# Fitting an antibody to a 3'-5' exonuclease

Loops pose a mixed chemical problem, because their exposed backbone needs hydrogen-bond partners while charged and oily side chains lie close together. This site, on a 3'-5' exonuclease from Pseudomonadota, consisted mostly of loops. Every structure and effect described here was computed, not measured.

Target sequence: MDVPTLYLVDIECAALPEAGDDGAVCMLAPGLYLVESGLSRSRLYHAWKRRHVPTRLLVAPLREAPKCKGMAPGALTWLCARGYR

Starting antibody Fv: VH: QVQLVQSGAEVKKPGSSVKVSCKASGGTESFDSAHWVRQAPGQGLEYLGYIRSNLRQNNYNEKFKGRVTITADKSTSTAYMELSSLRSEDTAVYYCARNERTDDGSYKQYWGQGTMVTVSS VL: DVVMTQSPLSLPVTLGQPASISCRSSQSVISIDGINKLYWFQQRPGQSPRRLIYKASNLDSGVPDRFSGSGSGTDFTLKISRVEAEDVGVYYCMQSRHFPFTFGQGTKLEIK

Predicted complex (target, then binder):
């Protein structure tokens, strides 16, 4: 019963990732994402590095809910659908 | 050594509520999530929902829509499950399970001993 | 809800012989990260459930290596290479890819 880890991901690359169809990735702003993943921090970092070939990449697990203002459309809906308050 | 101890057996009348506790002792500050599962006599396992208090995240099985509430008290390392509007079909053993993050990015999982809830008229 | 179907539901086995339990899901349980969100639990008589296998094939801490898990997507298998007396109990597969998380019906393993 492993619930996925919630990661904050900041990335700079030629083609920024879009939100995925399965809903694992939420764009907060261009280059800034919430990601639900079952991978460890290190494995998620290397997967994104390999896939996107970024000039800058940050991956950090969230242990507490983020507070947000002015995020991209759909971010609140994504959070609510996953039980975040 | 982490142990999960649940509250004692309960006998309830239809239409009432029950609140089951699940207290962790030993190494409590690293818990990520608390999960609730039930098992009717002679039956399989059924998932109720979970809470991740630090992330302000709760998810409930919609089968129990509006009847189940899962909460946690971090100061006592205790998770709670409350089931309201009880029916005879809610007679089951209720288990808590809790995940503890480890240094290698995996989870250790602990289970309580179970709490028998009997709903009878 | 994702339906998890186990086969067989009753599994009498002679001590020392292999055992195999099938689990099939009505939908794929692979996450976008390629992780099979599939778990195996053991429930010995009168005890709480115990996780044996996580993410389809990883043994949990303290689980004997005679247990193994395999499969991907919708079809999964739990194997015991040589059944011991302590293996008696009910085995459940569970998926956590789609909420609510759902269990299979259980497979009761008995010694002949």
């Amino acid at each position: 019963m492993d619930v996925p880890t919630l990661y904050l991901v900041d990335i700079e690359c030629a083609a920024l990732p879009e939100a995925g169809d399965d809903g694992a990735v939420c764009m907060l702003a261009p280059g800034l994402y919430l990601v639900e993943s079952g991978l460890s921090r290190s494995r998620l970092y290397h997967a994104w590095k390999r896939r996107h070939v970024p000039t800058r990449l940050l991956v950090a697990p969230l242990r507490e809910a983020p507070k947000c203002k002015g995020m991209a459309p759909g971010a609140l809906t994504w959070l609510c659908a996953r039980g975040y308050r | 050594q982490v142990q999960l101890v649940q509250s004692g057996a309960e006998v309830k009348k239809p239409g009432s509520s029950v609140k089951v506790s699940c207290k962790a002792s030993g190494g409590t500050e690293s818990f990520d999530s608390a999960h609730w599962v039930r098992q009717a006599p002679g039956q399989g396992l059924e998932y109720l929902g979970y809470i991740r208090s630090n992330l302000r995240q709760n998810n409930y099985n919609e089968k129990f829509k509006g009847r189940v509430t899962i909460t946690a008290d971090k100061s006592t390392s205790t998770a709670y499950m409350e089931l309201s509007s009880l029916r005879s079909e809610d007679t089951a053993v209720y288990y808590c399970a809790r995940n503890e993050r480890t240094d290698d990015g995996s989870y250790k999982q602990y289970w309580g001993q179970g709490t028998m809830v009997t709903v009878s008229s | 809800d994702v339906v998890m179907t186990q086969s067989p539901l009753s599994l009498p086995v002679t001590l020392g012989q292999p055992a195999s339990i099938s689990c099939r899901s009505s939908q794929s349980v692979i996450s976008i990260d390629g992780i099979n969100k599939l778990y195996w639990f053991q429930q010995r008589p009168g005890q709480s459930p115990r996780r044996l296998i996580y993410k389809a094939s990883n043994l949990d801490s303290g689980v004997p290596d005679r247990f193994s898990g395999s499969g991907s997507g919708t079809d999964f298998t739990l194997k015991i290479s040589r059944v011991e007396a302590e293996d008696v109990g009910v085995y459940y597969c569970m998926q956590s890819r789609h909420f609510p998380f759902t269990f299979g019906q259980g497979t009761k393993l008995e010694i002949k």

Numbering runs sequentially along each chain. Initially, target Met1 lay between the two antibody chains, CDR-H2 ran along target residues 62–65 and 82–85, and CDR-L1 faced target Asp22 and residues 37–39. Each candidate was made from the best design so far, its parent.

## Heavy-chain Arg52 to Ser and Asn59 to Asp

In CDR-H2, Arg52 touched target Val3 and hydrogen-bonded to Tyr84 and the Pro4 backbone, while heavy-chain Asn59 bonded to the target Arg82 backbone. The predicted outcome of substituting Ser and Asp was a large loss of binding. No reliable pose emerged, though serine was probably too short to replace arginine's bonds.

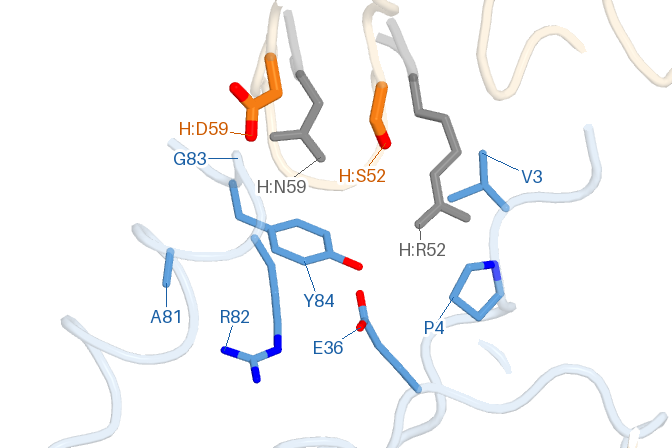
Heavy-chain Arg52 to Ser and Asn59 to Asp are overlaid on the parent's pose, with old side chains gray, new ones orange, and target residues, including Val3, Arg82 and Tyr84, blue. The close-ups each come from a single predicted structure, whose polar contacts are dashed; the discussion ignores those that don't recur across predictions.

## Heavy-chain Leu55 to Arg and Gln57 to Tyr

Heavy-chain Leu55 nestled among target Leu62, Arg63, Glu64 and Tyr84. Heavy-chain Gln57 bonded to the target Arg82 backbone and touched Gly83 and Tyr84. With Arg and Tyr, predicted binding weakened greatly relative to the parent. The placement was uncertain, but arginine may have suited leucine's niche poorly.

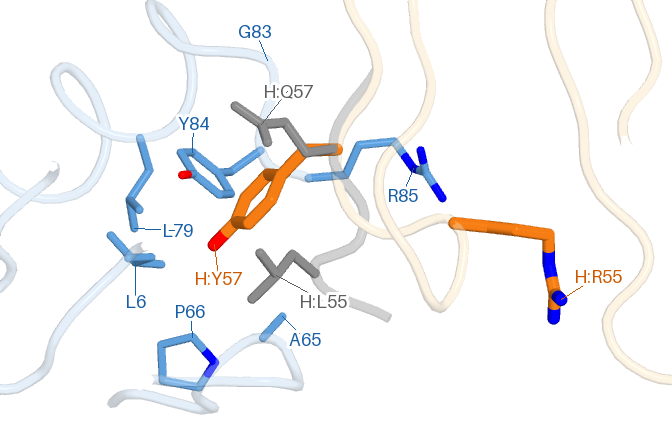
Heavy-chain Leu55 to Arg and Gln57 to Tyr are overlaid on the parent's pose near target Ala65 and Tyr84.

## Heavy-chain Thr28 to Ser and light-chain Ile35 to Val

Thr28 in CDR-H1 had no lasting contact, whereas Ile35 in CDR-L1 rested against target Gly38 and Leu39. With each trimmed by one carbon, the antibody was predicted to bind far worse. It could not be placed reliably, and the parent's contacts did not explain so large a loss.

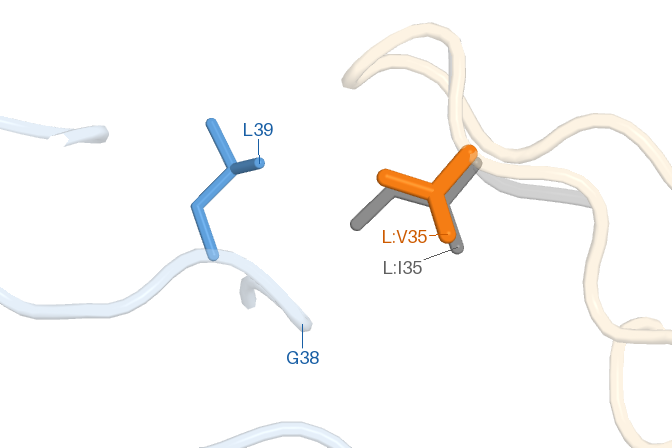
Light-chain Ile35 to Val is shown beside target Gly38 and Leu39.

## Light-chain Tyr39 to His and Ser96 to Asn

Tyr39 in CDR-L1 leaned on target Asp2, which Ser96 in CDR-L3 only grazed. Between this candidate and the parent, the better predicted binder was the parent. Light-chain Asn96 gained a hydrogen bond to the Asp2 backbone, but His39 scarcely reached that residue. The new bond may not have repaid the lost packing.

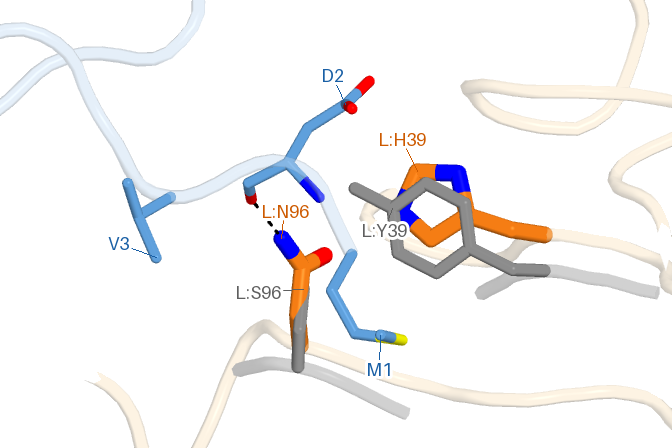
Light-chain Tyr39 to His and Ser96 to Asn are shown with target Met1, Asp2 and Val3.

## Heavy-chain Leu55 to His and light-chain Ile35 to Trp

Rings replaced heavy-chain Leu55, beside target residues 62–64 and Tyr84, and light-chain Ile35, beside target Gly38 and Leu39. The computed outcome for binding was a large loss. No dependable pose remained, and either ring may have been awkward to accommodate.

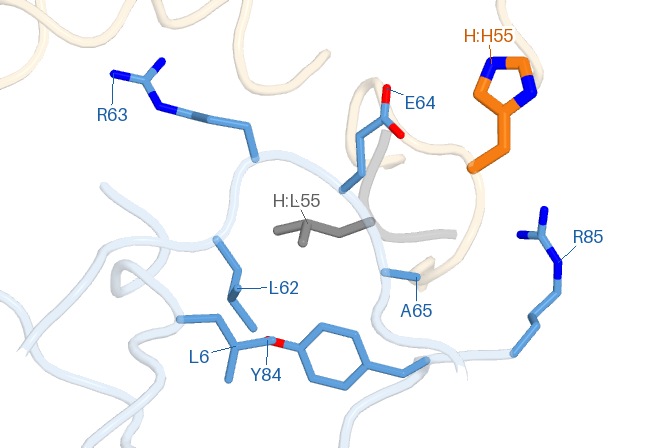
Heavy-chain Leu55 to His is overlaid on the parent's pose near target Leu62, Arg63 and Tyr84.

## Heavy-chain Asn58 to Ile and light-chain Ile35 to Val

Asn58 in CDR-H2 hydrogen-bonded to target Arg85 and, backbone to backbone, to Gly83. Light-chain Ile35 covered target Gly38 and Leu39. With Ile and Val in their places, modelled binding weakened sharply. Without a trustworthy pose, the cause stayed unclear.

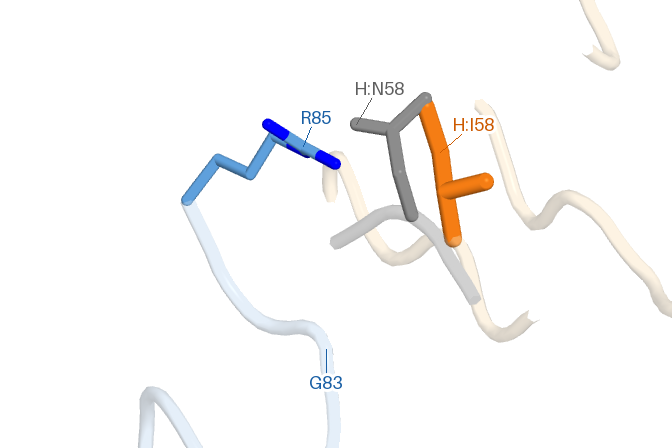
Heavy-chain Asn58 to Ile is shown with target Gly83 and Arg85.

## Heavy-chain Arg52 to Tyr and light-chain Phe101 to Leu

Heavy-chain Arg52 bridged target Pro4 and Tyr84, while Phe101 in CDR-L3 had no regular partner. After mutation to Tyr and Leu, the antibody was expected to bind far worse. Its pose was unresolved, but tyrosine plausibly could not imitate arginine's spread of hydrogen-bond donors.

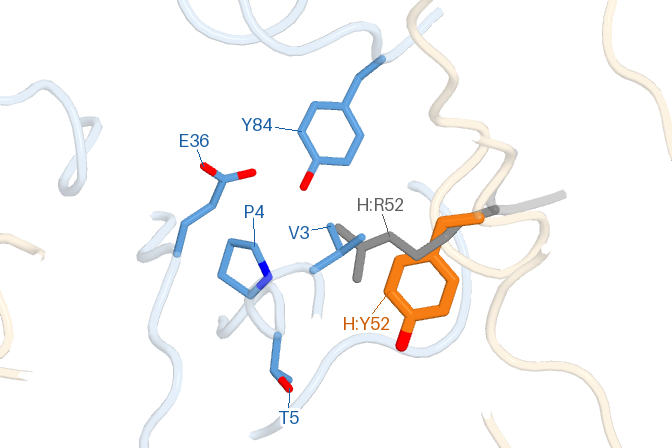
Heavy-chain Arg52 to Tyr is overlaid on the parent's pose near target Val3, Pro4 and Tyr84.

## Heavy-chain Tyr50 to Glu and light-chain Asp33 to Asn

Tyr50 in CDR-H2 lay against target Val3. Asp33 in CDR-L1 hydrogen-bonded to target Ser37 and touched Leu39. Of parent and candidate, the parent was by far the better predicted binder. The candidate found no settled pose, perhaps partly because a charge had replaced a ring beside a nonpolar valine.

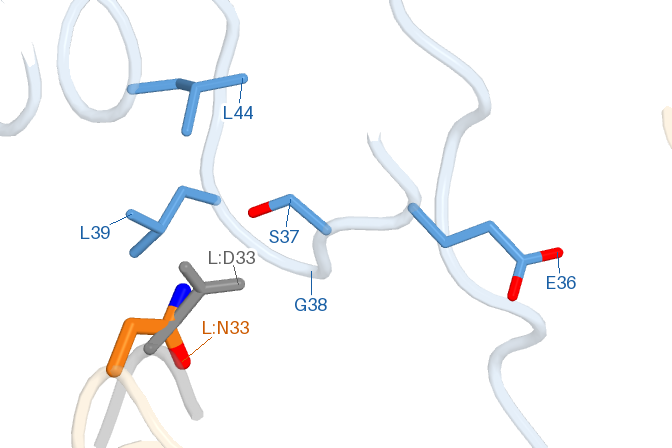
Light-chain Asp33 to Asn is overlaid on the parent's pose near target Ser37 and Leu39.

## Heavy-chain Asn58 to Ile and light-chain Ile32 to Ser

Heavy-chain Asn58 bonded to target Gly83 and Arg85, and Ile32 in CDR-L1 pressed against target Asp22. The predicted outcome of substituting Ile and Ser was a large improvement, and this candidate became the parent.

Light-chain Ser32 hydrogen-bonded to target Asp22 through both backbone and side chain. Heavy-chain Ile58 kept the backbone bond to target Gly83 but lost the bond to Arg85. A hydroxyl probably suited the carboxylate better than a hydrocarbon had, although neither mutation was tested alone.

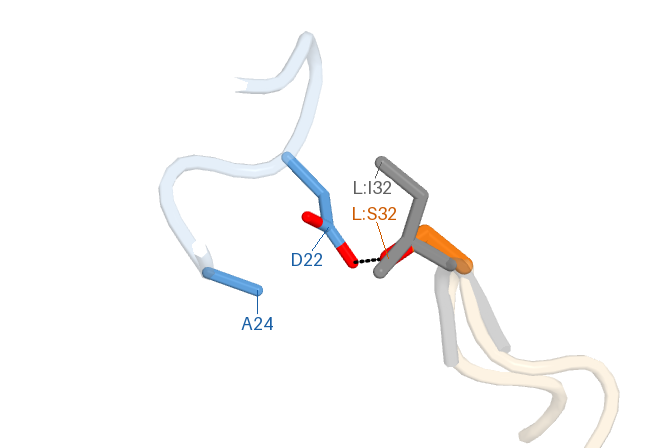
Light-chain Ile32 to Ser is shown with target Asp22 and Ala24.

## Heavy-chain Leu55 to Glu and light-chain Ser32 to His

Heavy-chain Leu55 sat against target residues 62–64 and Tyr84, and light-chain Ser32 held target Asp22. With Glu and His, predicted binding fell far below the parent's. Heavy-chain Glu55 merely brushed target Arg85, and light-chain His32 exchanged the Asp22 bonds for contact with target Ala24. Heavy-chain Arg52 also lost its bond to target Tyr84, suggesting that both loops had loosened.

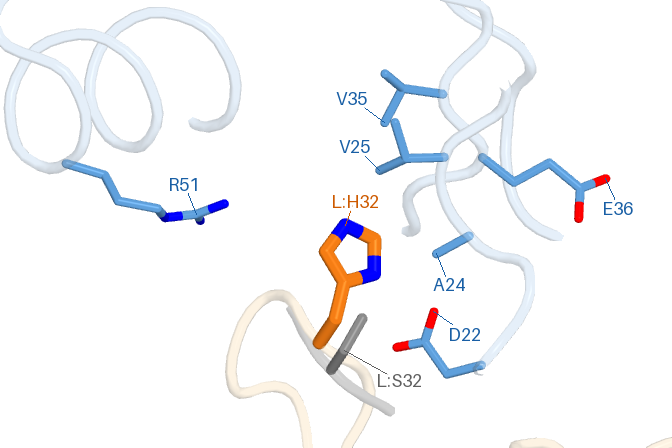
Light-chain Ser32 to His is shown near target Asp22 and Ala24.

## Heavy-chain Gly105 to Asp and light-chain Ile35 to Leu

Gly105 in CDR-H3 hardly reached target Thr5, while light-chain Ile35 touched target Gly38 and Leu39. With Asp and Leu, the antibody was predicted to bind better, and both mutations were carried forward.

Light-chain Leu35 kept the same partners, and heavy-chain Asp105 settled against target Ser40. Heavy-chain Asp104 gained hydrogen bonds to target Thr5 and the Arg41 backbone, although light-chain Ser32 lost its packing against target Asp22. The pair may have helped by engaging more of CDR-H3.

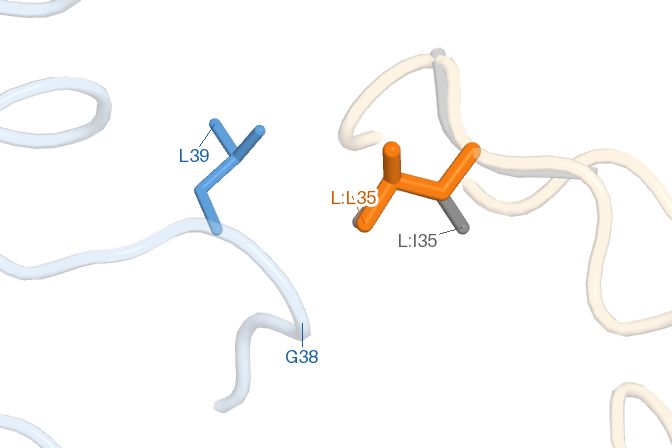
Light-chain Ile35 to Leu is shown beside target Gly38 and Leu39.

## Heavy-chain Gln57 to Phe and Asn59 to Asp

Heavy-chain Gln57 and Asn59 both hydrogen-bonded to the target Arg82 backbone. The modelled outcome of replacing them was a large loss of binding, with no reliable pose. Neither new side chain could normally donate a hydrogen bond, which offered a likely reason.

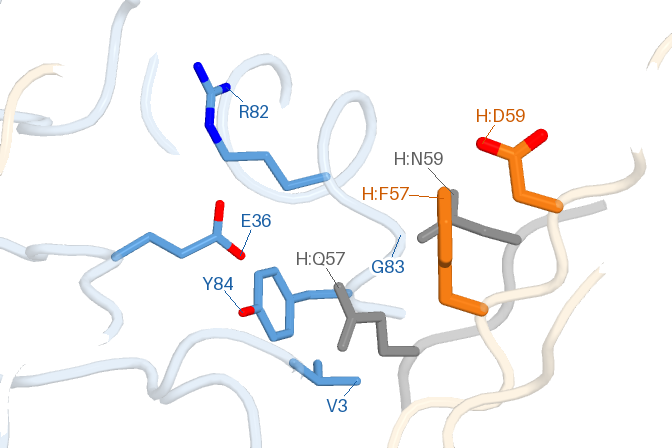
Heavy-chain Gln57 to Phe and Asn59 to Asp are shown near target Arg82, Gly83 and Tyr84.

## Heavy-chain Arg52 to Lys and Asn59 to Asp

Lys preserved the charge of heavy-chain Arg52, which linked target Pro4 and Tyr84, while Asp replaced the amide bonded to target Arg82. Computed binding weakened greatly relative to the parent. Heavy-chain Lys52 bonded to the target Val3 and Pro4 backbone but missed Tyr84, and heavy-chain Asp59 had no stable contact. Heavy-chain Asn54 also lost its bond to target Ala65. CDR-H2 apparently needed precisely placed donors.

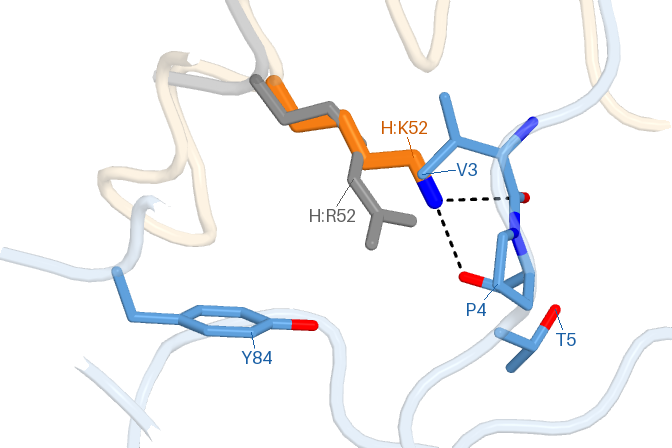
Heavy-chain Arg52 to Lys is shown with target Val3, Pro4 and Tyr84.

## Light-chain Leu35 to Val and Lys37 to Trp

In CDR-L1, Leu35 covered target Gly38 and Leu39, while light-chain Lys37 only skimmed Gly38. Of the two designs, the better predicted binder was the candidate, which became the parent.

Light-chain Val35 retained leucine's contacts, and Trp37 spread across target Asp2, Val3, Pro4, Ser37 and Gly38. Light-chain Tyr39 and Ser96 gained hydrogen bonds to target Asp2. The broad indole plausibly filled the space between two target segments, though its contribution was not isolated.

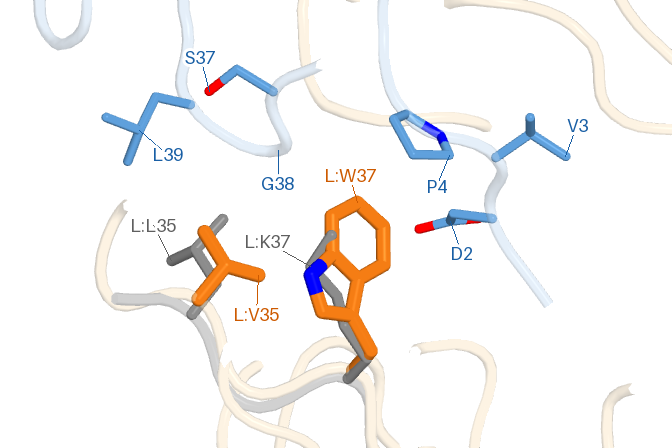
Light-chain Leu35 to Val and Lys37 to Trp are shown with target residues 2–4 and 37–39.

## Heavy-chain Leu55 to Val and light-chain Ser31 to Val

Heavy-chain Leu55 spanned target residues 62–64 and Tyr84, and Ser31 in CDR-L1 grazed target Asp22. With valine at both positions, the antibody was expected to bind far worse. Heavy-chain Val55 reached only target Arg63 and Tyr84. Heavy-chain Arg56 gained a salt bridge to target Glu64, but heavy-chain Arg52 and Asn54 lost their bonds to target Tyr84 and Ala65. The shorter side chain may have let CDR-H2 shift.

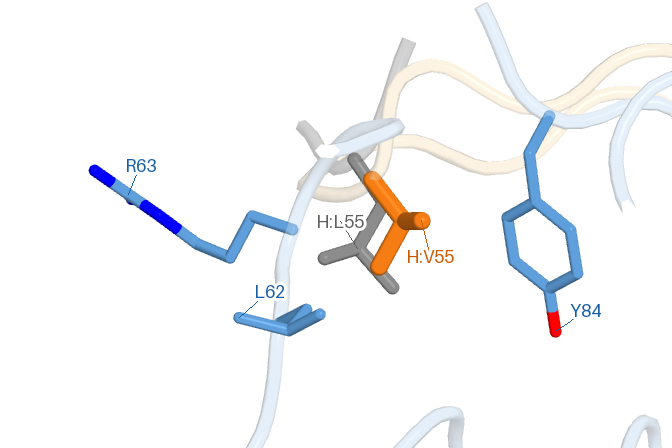
Heavy-chain Leu55 to Val is shown near target Leu62, Arg63 and Tyr84, with the parent overlaid on the new pose.

## Heavy-chain Asn59 to Tyr and light-chain Val35 to Ala

Heavy-chain Asn59 bonded to the target Arg82 backbone, and light-chain Val35 touched target Gly38 and Leu39. Between parent and candidate, the much better predicted binder was the parent. Neither new residue kept a steady contact. Alanine was probably too short, and tyrosine poorly shaped to replace the amide.

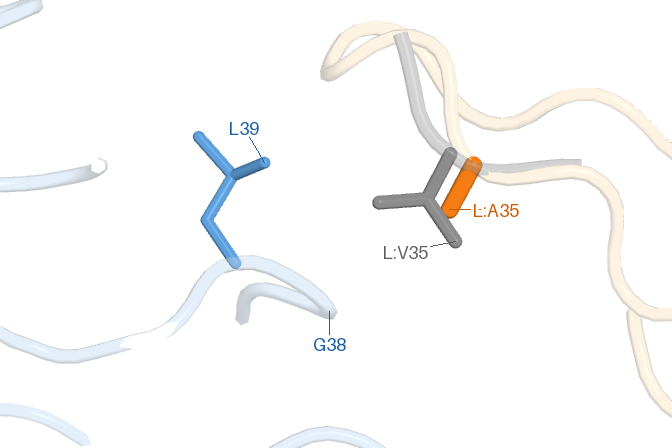
Light-chain Val35 to Ala is shown beside target Gly38 and Leu39.

## What the predictions favored

The best design carried heavy-chain Asn58 to Ile and Gly105 to Asp, with light-chain Ile32 to Ser, Ile35 to Val and Lys37 to Trp. It had a confidently modelled interface and was predicted to bind far better than the starting antibody.

Final sequence: VH: QVQLVQSGAEVKKPGSSVKVSCKASGGTESFDSAHWVRQAPGQGLEYLGYIRSNLRQINYNEKFKGRVTITADKSTSTAYMELSSLRSEDTAVYYCARNERTDDDSYKQYWGQGTMVTVSS VL: DVVMTQSPLSLPVTLGQPASISCRSSQSVISSDGVNWLYWFQQRPGQSPRRLIYKASNLDSGVPDRFSGSGSGTDFTLKISRVEAEDVGVYYCMQSRHFPFTFGQGTKLEIK

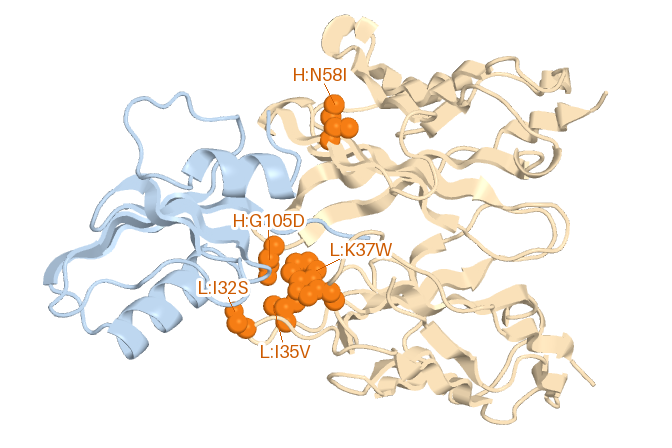
The final complex is shown with the target pale blue, the antibody pale orange and the mutated side chains as orange spheres.

Mutations came in pairs, so preferences at single positions remained inferences. On the heavy chain, the predictions favored Arg52 bridging target Pro4 and Tyr84, leucine at 55, and amide donors at 57 and 59 for the target Arg82 backbone. Heavy-chain Tyr50 covered target Val3, and heavy-chain Asp104 and Asp105 met target Ser40. Heavy-chain Val37, Tyr47 and Trp111 surrounded target Met1 but were never varied.

On the light chain, they favored a small hydrogen-bond donor at 32 for target Asp22, a broad aromatic at 37, tyrosine at 39 for target Asp2, and an aliphatic residue at 35 long enough to reach target Gly38 and Leu39. Context mattered, since light-chain Val35 and heavy-chain Ile58 each appeared in both gains and losses. The predictions argued most consistently against replacing heavy-chain Arg52, Leu55, Gln57 or Asn59, even in candidates that used close chemical relatives.